A glycine at the end of a helix sits in the middle of this site, leaving bare backbone among leucine, glutamate and arginine side chains. The target is a helix-turn-helix family protein from Pseudomonadota, possibly a single domain of it, and the binder is a 117-residue nanobody. Every structure here is predicted, and every binding outcome is computed from those structures rather than measured.

Target: MLIKQFGLAVRQLREGRGWSQERLAEAADLNRSFIGEIERGVATPSLLTIEKLAGALGIGLAGLMERCELALAE

Starting nanobody: EVQLVESGGGLVQPGGSLRLSCAASGGTIGNSNMGWFRQAPGKEREFVAAIYPRLRFTAYADSVKGRFTISADNSKNTAYLQMNSLKPEDTAVYYCAKILPGGKYDWGQGTLVTVSS

This is the structural model for those sequences.
Amino acid sequence: MLIKQFGLAVRQLREGRGWSQERLAEAADLNRSFIGEIERGVATPSLLTIEKLAGALGIGLAGLMERCELALAE
Amino acid sequence: EVQLVESGGGLVQPGGSLRLSCAASGGTIGNSNMGWFRQAPGKEREFVAAIYPRLRFTAYADSVKGRFTISADNSKNTAYLQMNSLKPEDTAVYYCAKILPGGKYDWGQGTLVTVSS
């Protein structure tokens, strides 16, 4: 499911930076608990939220969505 | 648990280049996410670069973008960090890490890079 794929990609990109969820939330100007819900695939982020995450993770909006599709490949 | 050993550090003048290596043993790096981090004296360990083979992506700290390149060679079970245009601010102990699911990491012992005239 796309929501779970997105959460998986966000978590991997965050963990590769050595960042906590709090650090990502601060960088993206989002709530920490919302980051947790997104990563677990239980929240559906808006386009604005996706843009904020992409910016914080240094990847760009289109790039984040492309990585989302790859996340299920394991 | 894989064991990671960094090498290639040393003393270099500003503007110089170094290539760090991170050799793995006791397991393969394969498609694992790998990272480089650094710690300057009196500072916290900070992110430098990461490679995500399955996501076909590499990430860099803003302070090193365009100057550093992370790579991996599965045939040598080794990750690398090519560091160009080095600055005194890059002086630190550099650590490589295998990034594990759930915020866990296998860390190397570190290699010292000193950039000084």

Numbering is sequential along each chain, with no antibody scheme. The glycine is target G16. Nanobody framework residues F37 and F47 cover the target from G16 to G18, CDR2 reaches across target L13 toward R67 and L70, and CDR3 lies by target E15. Each mutant is made from the best design so far.

## Positions 33 and 52

We begin with N to S at position 33 in CDR1 and Y to F at position 52 in CDR2. The asparagine hydrogen-bonds to target Q12; the tyrosine rests on target Q12, L13 and G16 and bonds to the L13 backbone. On this prediction, binding would be about the same, so the starting design stays. S33 makes no steady contact, while F52 still covers target L13 and G16. Either the lost bonds matter little or the substitutions offset each other.

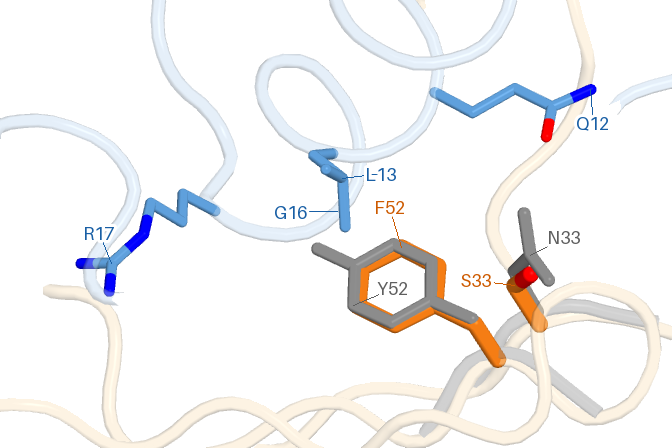
Y to F at position 52 and N to S at position 33, old side chains gray and new orange, with target Q12, L13 and G16 in blue. The close-ups each come from a single predicted structure, whose polar contacts are dashed; the discussion ignores those that don't recur across predictions.

## Positions 55 and 56

Next come L to I at position 55 and R to Y at position 56. The leucine touches target L13, R67, L70 and A71, the arginine L70. The computed verdict is strongly detrimental. I55 keeps its backbone bond to target R67 but leaves L13 and L70. Y56 contacts target R67 and L70, and nanobody N33 loses its hydrogen bond. Isoleucine's earlier branch may fit poorly, though the tyrosine could share the blame.

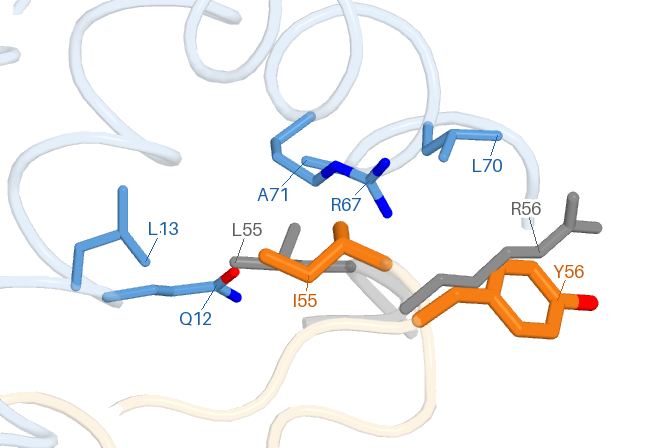
L to I at position 55 and R to Y at position 56, near target L13, R67 and L70.

## Position 105

Y to R at position 105 replaces a CDR3 tyrosine bonded to the backbone of target E15. The substitution is predicted to make binding weaker. Arginine also bonds to that backbone, so the contacts don't explain the loss.

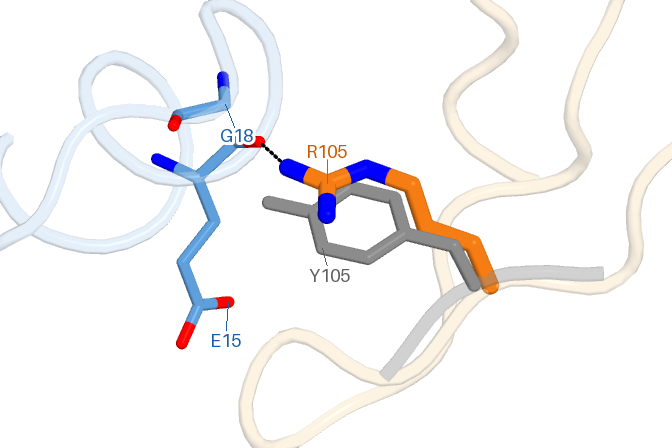
Y to R at position 105, beside target E15 and G18.

## Positions 50 and 59

A to T at position 50 and A to Y at position 59 enlarge alanines that respectively sit on target G16 and graze R17. This mutant's predicted binding parallels the best design so far, and it is dropped. T50 adds a bond to the target G16 backbone and Y59 leans on target R17, so extra contacts need not bring a gain.

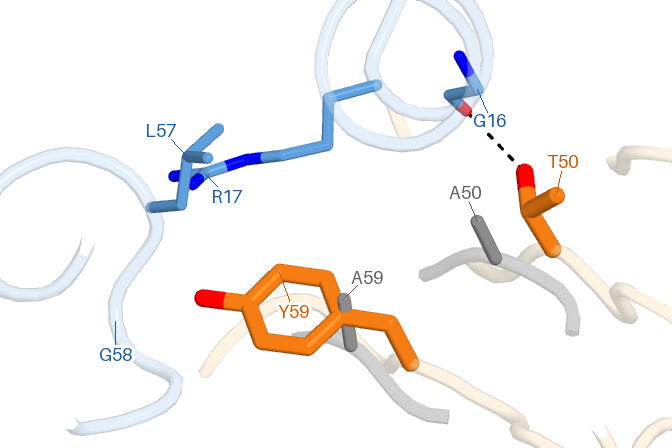
A to T at position 50 and A to Y at position 59, near target G16 and R17.

## Positions 54 and 100

R to T at position 54 replaces an arginine bonded to the target A73 backbone, and L to S at position 100 a leucine grazing target E15. Following both, the modelled complex is about equally stable, and neither is kept. T54 bonds to target Q12, and S100 stays marginal. Nanobody L55 trades target A71 for A9 and Q12, suggesting that CDR2 shifts to an equivalent fit.

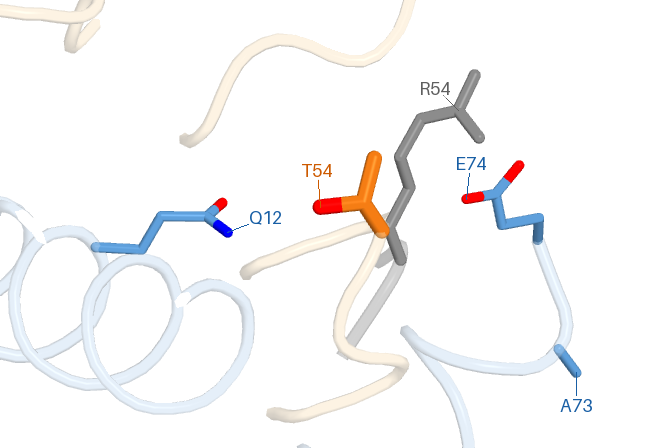
R to T at position 54, with target Q12, A73 and E74.

## Positions 54 and 55

R to K at position 54 and L to G at position 55 change the arginine at target A73 and the leucine bridging target L13 and the R67 helix. On this prediction, binding would be far weaker. No reliable pose emerges. Glycine probably empties a hydrophobic contact and loosens the loop, although its effect isn't isolated.

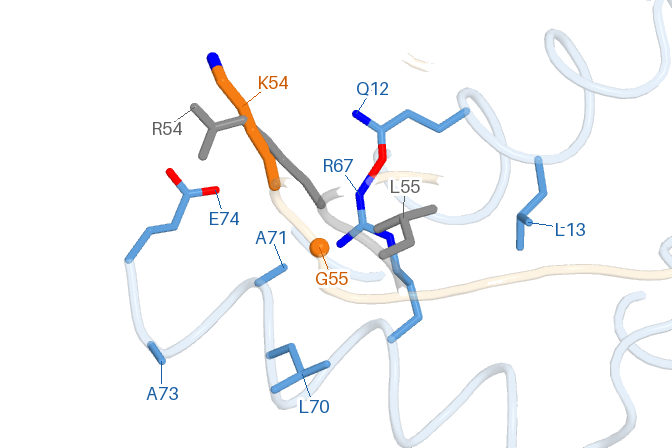
L to G at position 55 and R to K at position 54, with target L13, R67 and A73.

## Position 50

A to Q at position 50 replaces the methyl group lying on target G16. The computed verdict is heavily detrimental, and the nanobody cannot be placed with confidence. Threonine was tolerated here, so there may be room for a short side chain but not for glutamine.

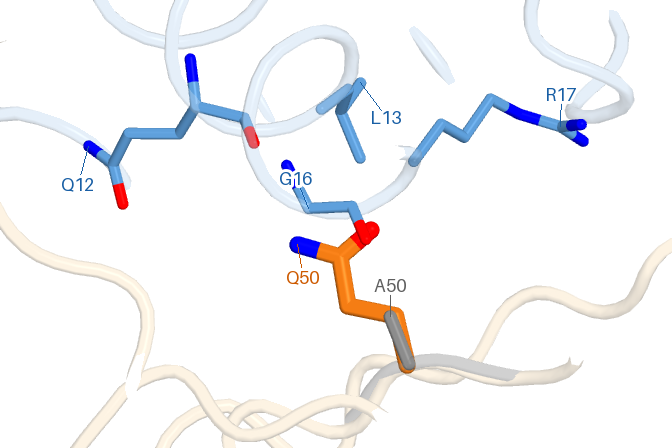
A to Q at position 50, overlaid on the earlier pose, with target G16 and R17.

## Positions 55 and 56 again

L to F at position 55 and R to V at position 56 revisit the pair spanning target L13, R67, L70 and A71. They are predicted to make binding much weaker, with no trustworthy pose. Both new residues are hydrophobic, so greasiness alone seems insufficient; shape or the lost arginine may matter.

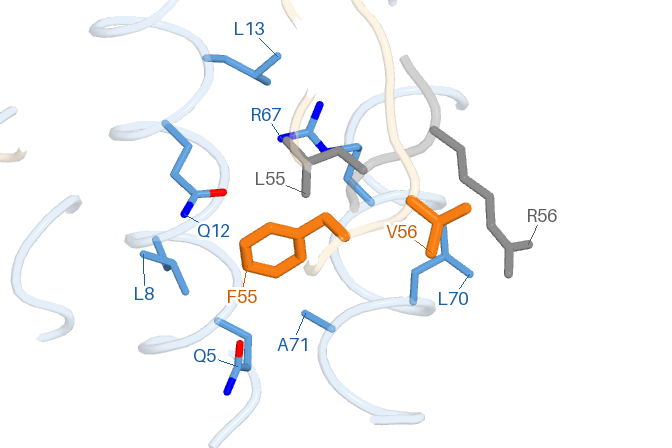
L to F at position 55 and R to V at position 56, with target L13, R67 and L70.

## Position 52

Y to S at position 52 swaps the ring over target Q12, L13 and G16 for a short polar group. This mutant's predicted binding falls far below the best design so far, and its placement is uncertain. Since phenylalanine was tolerated, the ring is probably what counts, lying close where the target's glycine leaves room.

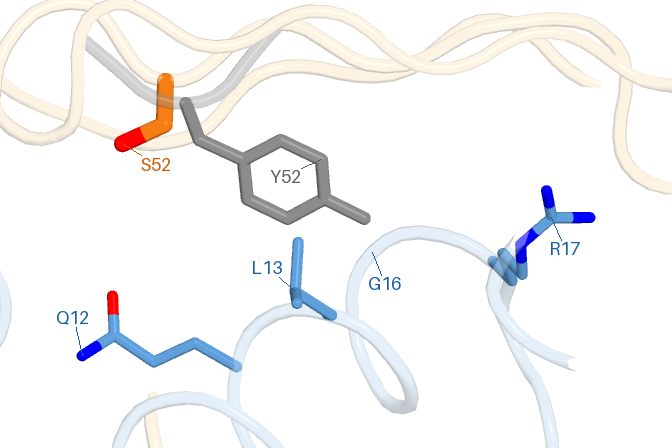
Y to S at position 52, overlaid on the earlier pose, with target Q12, L13 and G16.

## Positions 100 and 103

L to A at position 100 and G to S at position 103 both face target E15, which the leucine grazes and the glycine backbone hydrogen-bonds. Following these substitutions, the modelled complex is more stable, and both are carried forward. S103 keeps the backbone bond and adds a side-chain bond to target E15, while A100 remains marginal. Nanobody Y105 gains target G18, and L55 trades packing on target R67 for Q12. A hydroxyl suits a carboxylate, making serine the likelier contributor, though this is unproven.

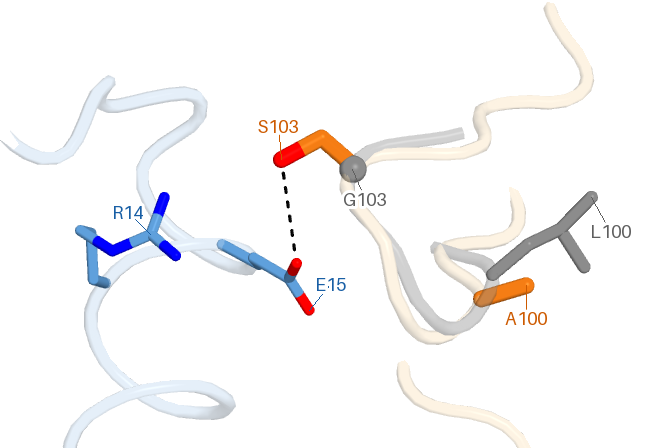
G to S at position 103 and L to A at position 100, near target R14 and E15.

## Positions 33 and 103

N to S at position 33 and S to G at position 103 alter side chains bonded to target Q12 and E15, respectively. On this prediction, binding would be weaker. S33 has no steady partner and G103 keeps only its backbone bond. Either lost bond could contribute.

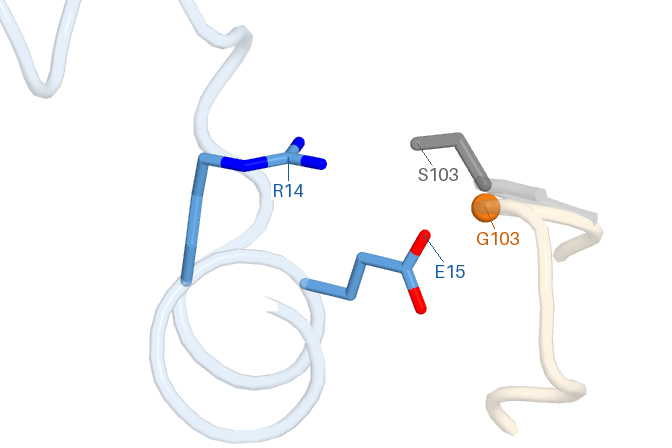
S to G at position 103, beside target R14 and E15.

## Position 102

G to D at position 102 replaces another glycine whose backbone bonds to target E15. The computed verdict is detrimental. Aspartate loses that bond and only brushes target R11 and E15. Repulsion from the glutamate or a changed loop conformation could be responsible.

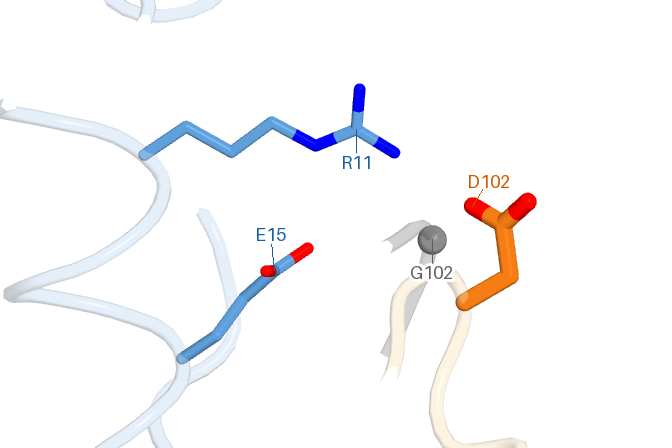
G to D at position 102, beside target R11 and E15.

## Positions 52 and 101

Y to N at position 52 replaces the ring over target L13 and G16, and P to N at position 101 a proline skimming target R11 and E15. Together they are predicted to make binding far weaker, leaving the pose unresolved. That fits a need for the ring, though losing proline's rigidity may also cost.

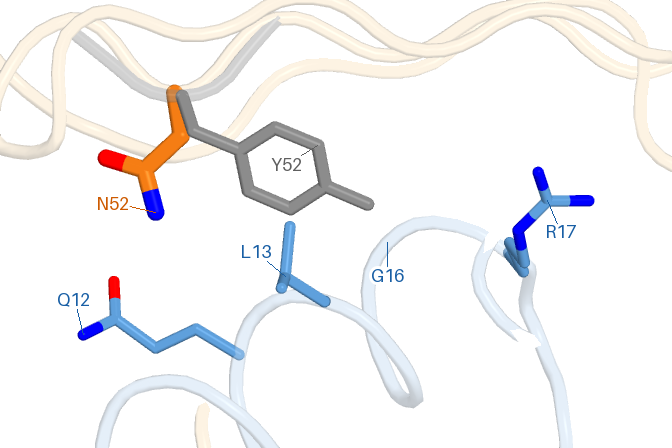
Y to N at position 52, overlaid on the earlier pose, with target L13 and G16.

## Positions 52 and 55

Y to N at position 52 now comes with L to Q at position 55; both old residues touch target Q12 and L13. This mutant's predicted binding greatly underperforms the best design so far. There is no dependable pose, but polar amides presumably make poor cover for the target's leucine.

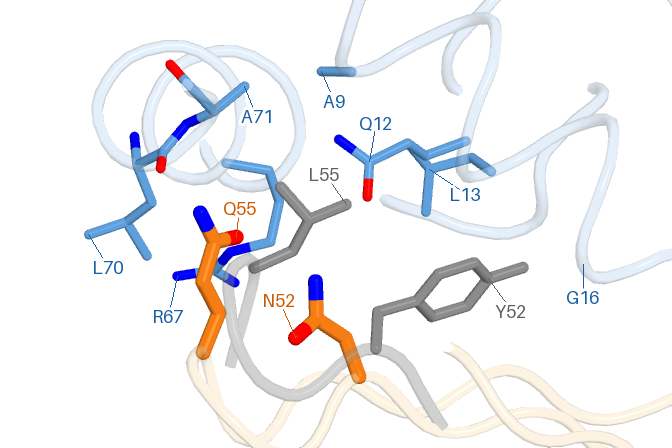
L to Q at position 55 and Y to N at position 52, overlaid on the earlier pose, with target L13, G16 and R67.

## Positions 56 and 99

R to D at position 56 changes the arginine on target L70, and I to E at position 99 the isoleucine on target E15 and G16. Following both, the modelled complex is far less stable, with no settled arrangement. An acid beside target E15 is a plausible cause, but the aspartate may contribute.

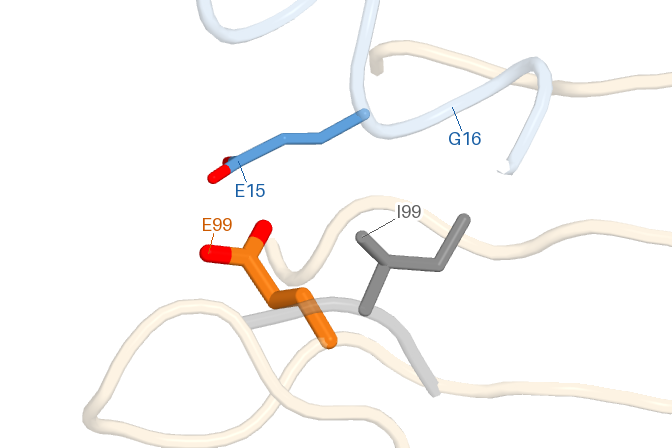
I to E at position 99, overlaid on the earlier pose, with target E15 and G16.

## Position 57

F to Y at position 57 adds a hydroxyl to the ring against target L13, I59 and R67. On this prediction, binding would be stronger, and the substitution is kept. Tyrosine touches the same residues, so the contacts leave the gain unexplained.

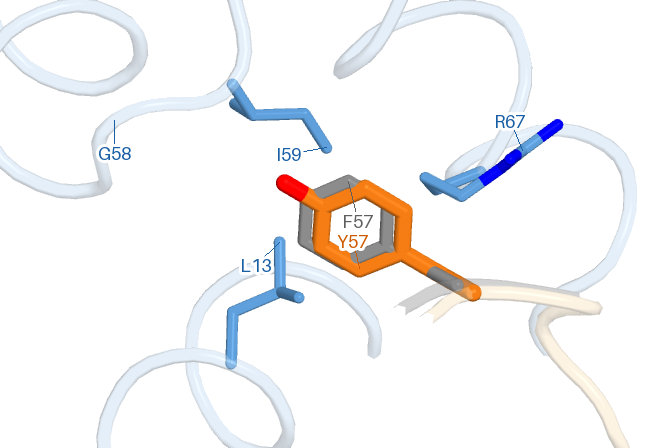
F to Y at position 57, among target L13, I59 and R67.

## Positions 52 and 54

Y to F at position 52 returns with R to I at position 54. The tyrosine covers target Q12, L13 and G16, while the arginine now only grazes target L70. The computed verdict is beneficial, and both are carried forward. F52 keeps the packing without the hydrogen bond, I54 meets target L72, and nanobody L55 packs against target R67 again. The new hydrophobic contact may explain the gain, though neither substitution is tested alone.

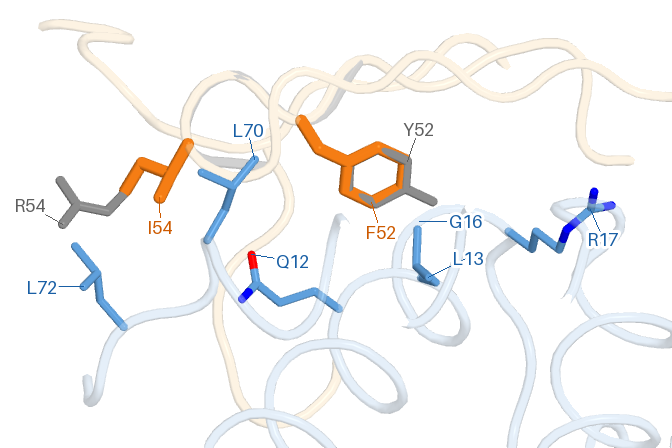
Y to F at position 52 and R to I at position 54, with target L13, G16 and L72.

## Position 99

I to R at position 99 replaces the isoleucine over target E15 and G16. It is predicted to make binding far weaker, and no convincing pose forms. Opposite charge to the target's glutamate is apparently not enough; taken with the acidic mutant, this suggests a spot for compact, nonpolar packing.

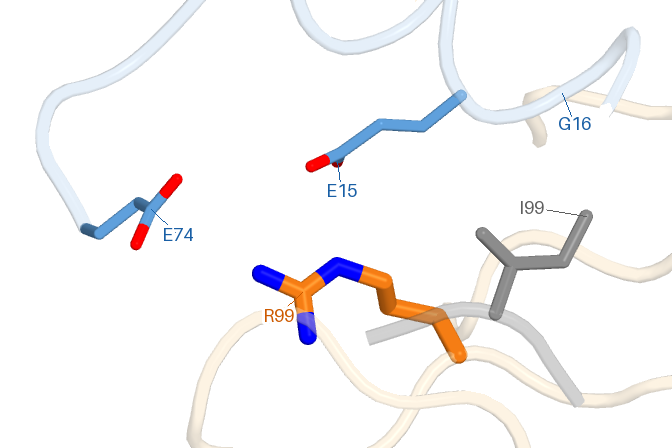
I to R at position 99, overlaid on the earlier pose, with target E15 and G16.

## Positions 103 and 104

S to N at position 103 replaces the serine bonded to target E15, and K to R at position 104 a lysine with no steady contact. This mutant's predicted binding roughly matches the best design so far, which stays. N103 keeps the backbone bond and packs against target E15, exchanging the side-chain bond for bonds to target R14 and the W19 backbone. R104 finds no lasting partner. The two polar arrangements may be about equivalent.

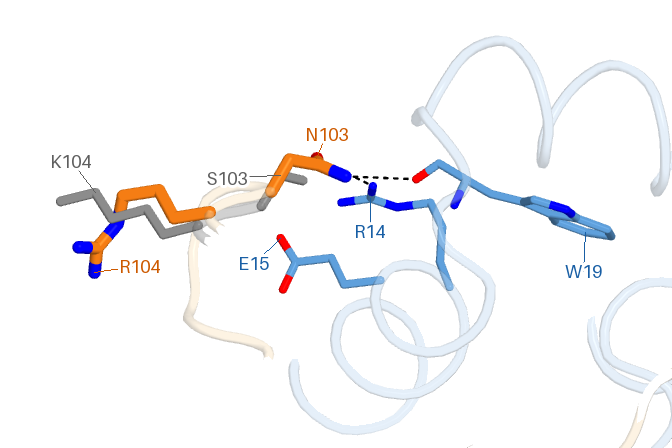
S to N at position 103 and K to R at position 104, with target R14, E15 and W19.

## What this target wants

The best design overall carries F52, I54, Y57, A100 and S103. It is predicted to bind far better than the start, with a confidently modelled interface.

Final nanobody: EVQLVESGGGLVQPGGSLRLSCAASGGTIGNSNMGWFRQAPGKEREFVAAIFPILRYTAYADSVKGRFTISADNSKNTAYLQMNSLKPEDTAVYYCAKIAPGSKYDWGQGTLVTVSS

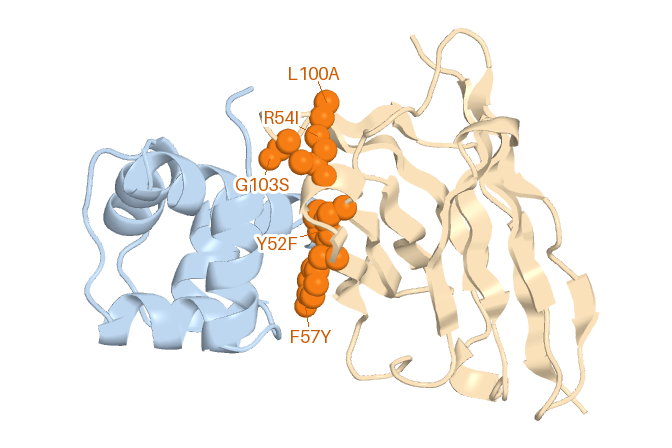
The final complex, target pale blue and nanobody pale orange, with side chains that differ from the start as orange spheres.

The predictions favor close, largely nonpolar cover over target L13 and G16 and their neighbors: on the nanobody, a small residue at 50, an aromatic ring at 52, leucine at 55, tyrosine at 57 and isoleucine at 99. Position 54 is more permissive, with isoleucine reaching target L72. Framework F37 and F47 complete the cover but remain untested.

Around target E15, they favor neutral hydrogen-bonding partners from CDR3: glycine at 102, serine or perhaps asparagine at 103, and tyrosine at 105. They argue against a long side chain at 50, small polar residues at 52, charge at 99, aspartate at 102 and arginine at 105. Every mutant replacing nanobody L55 is also predicted to bind far worse, though each carries a second substitution.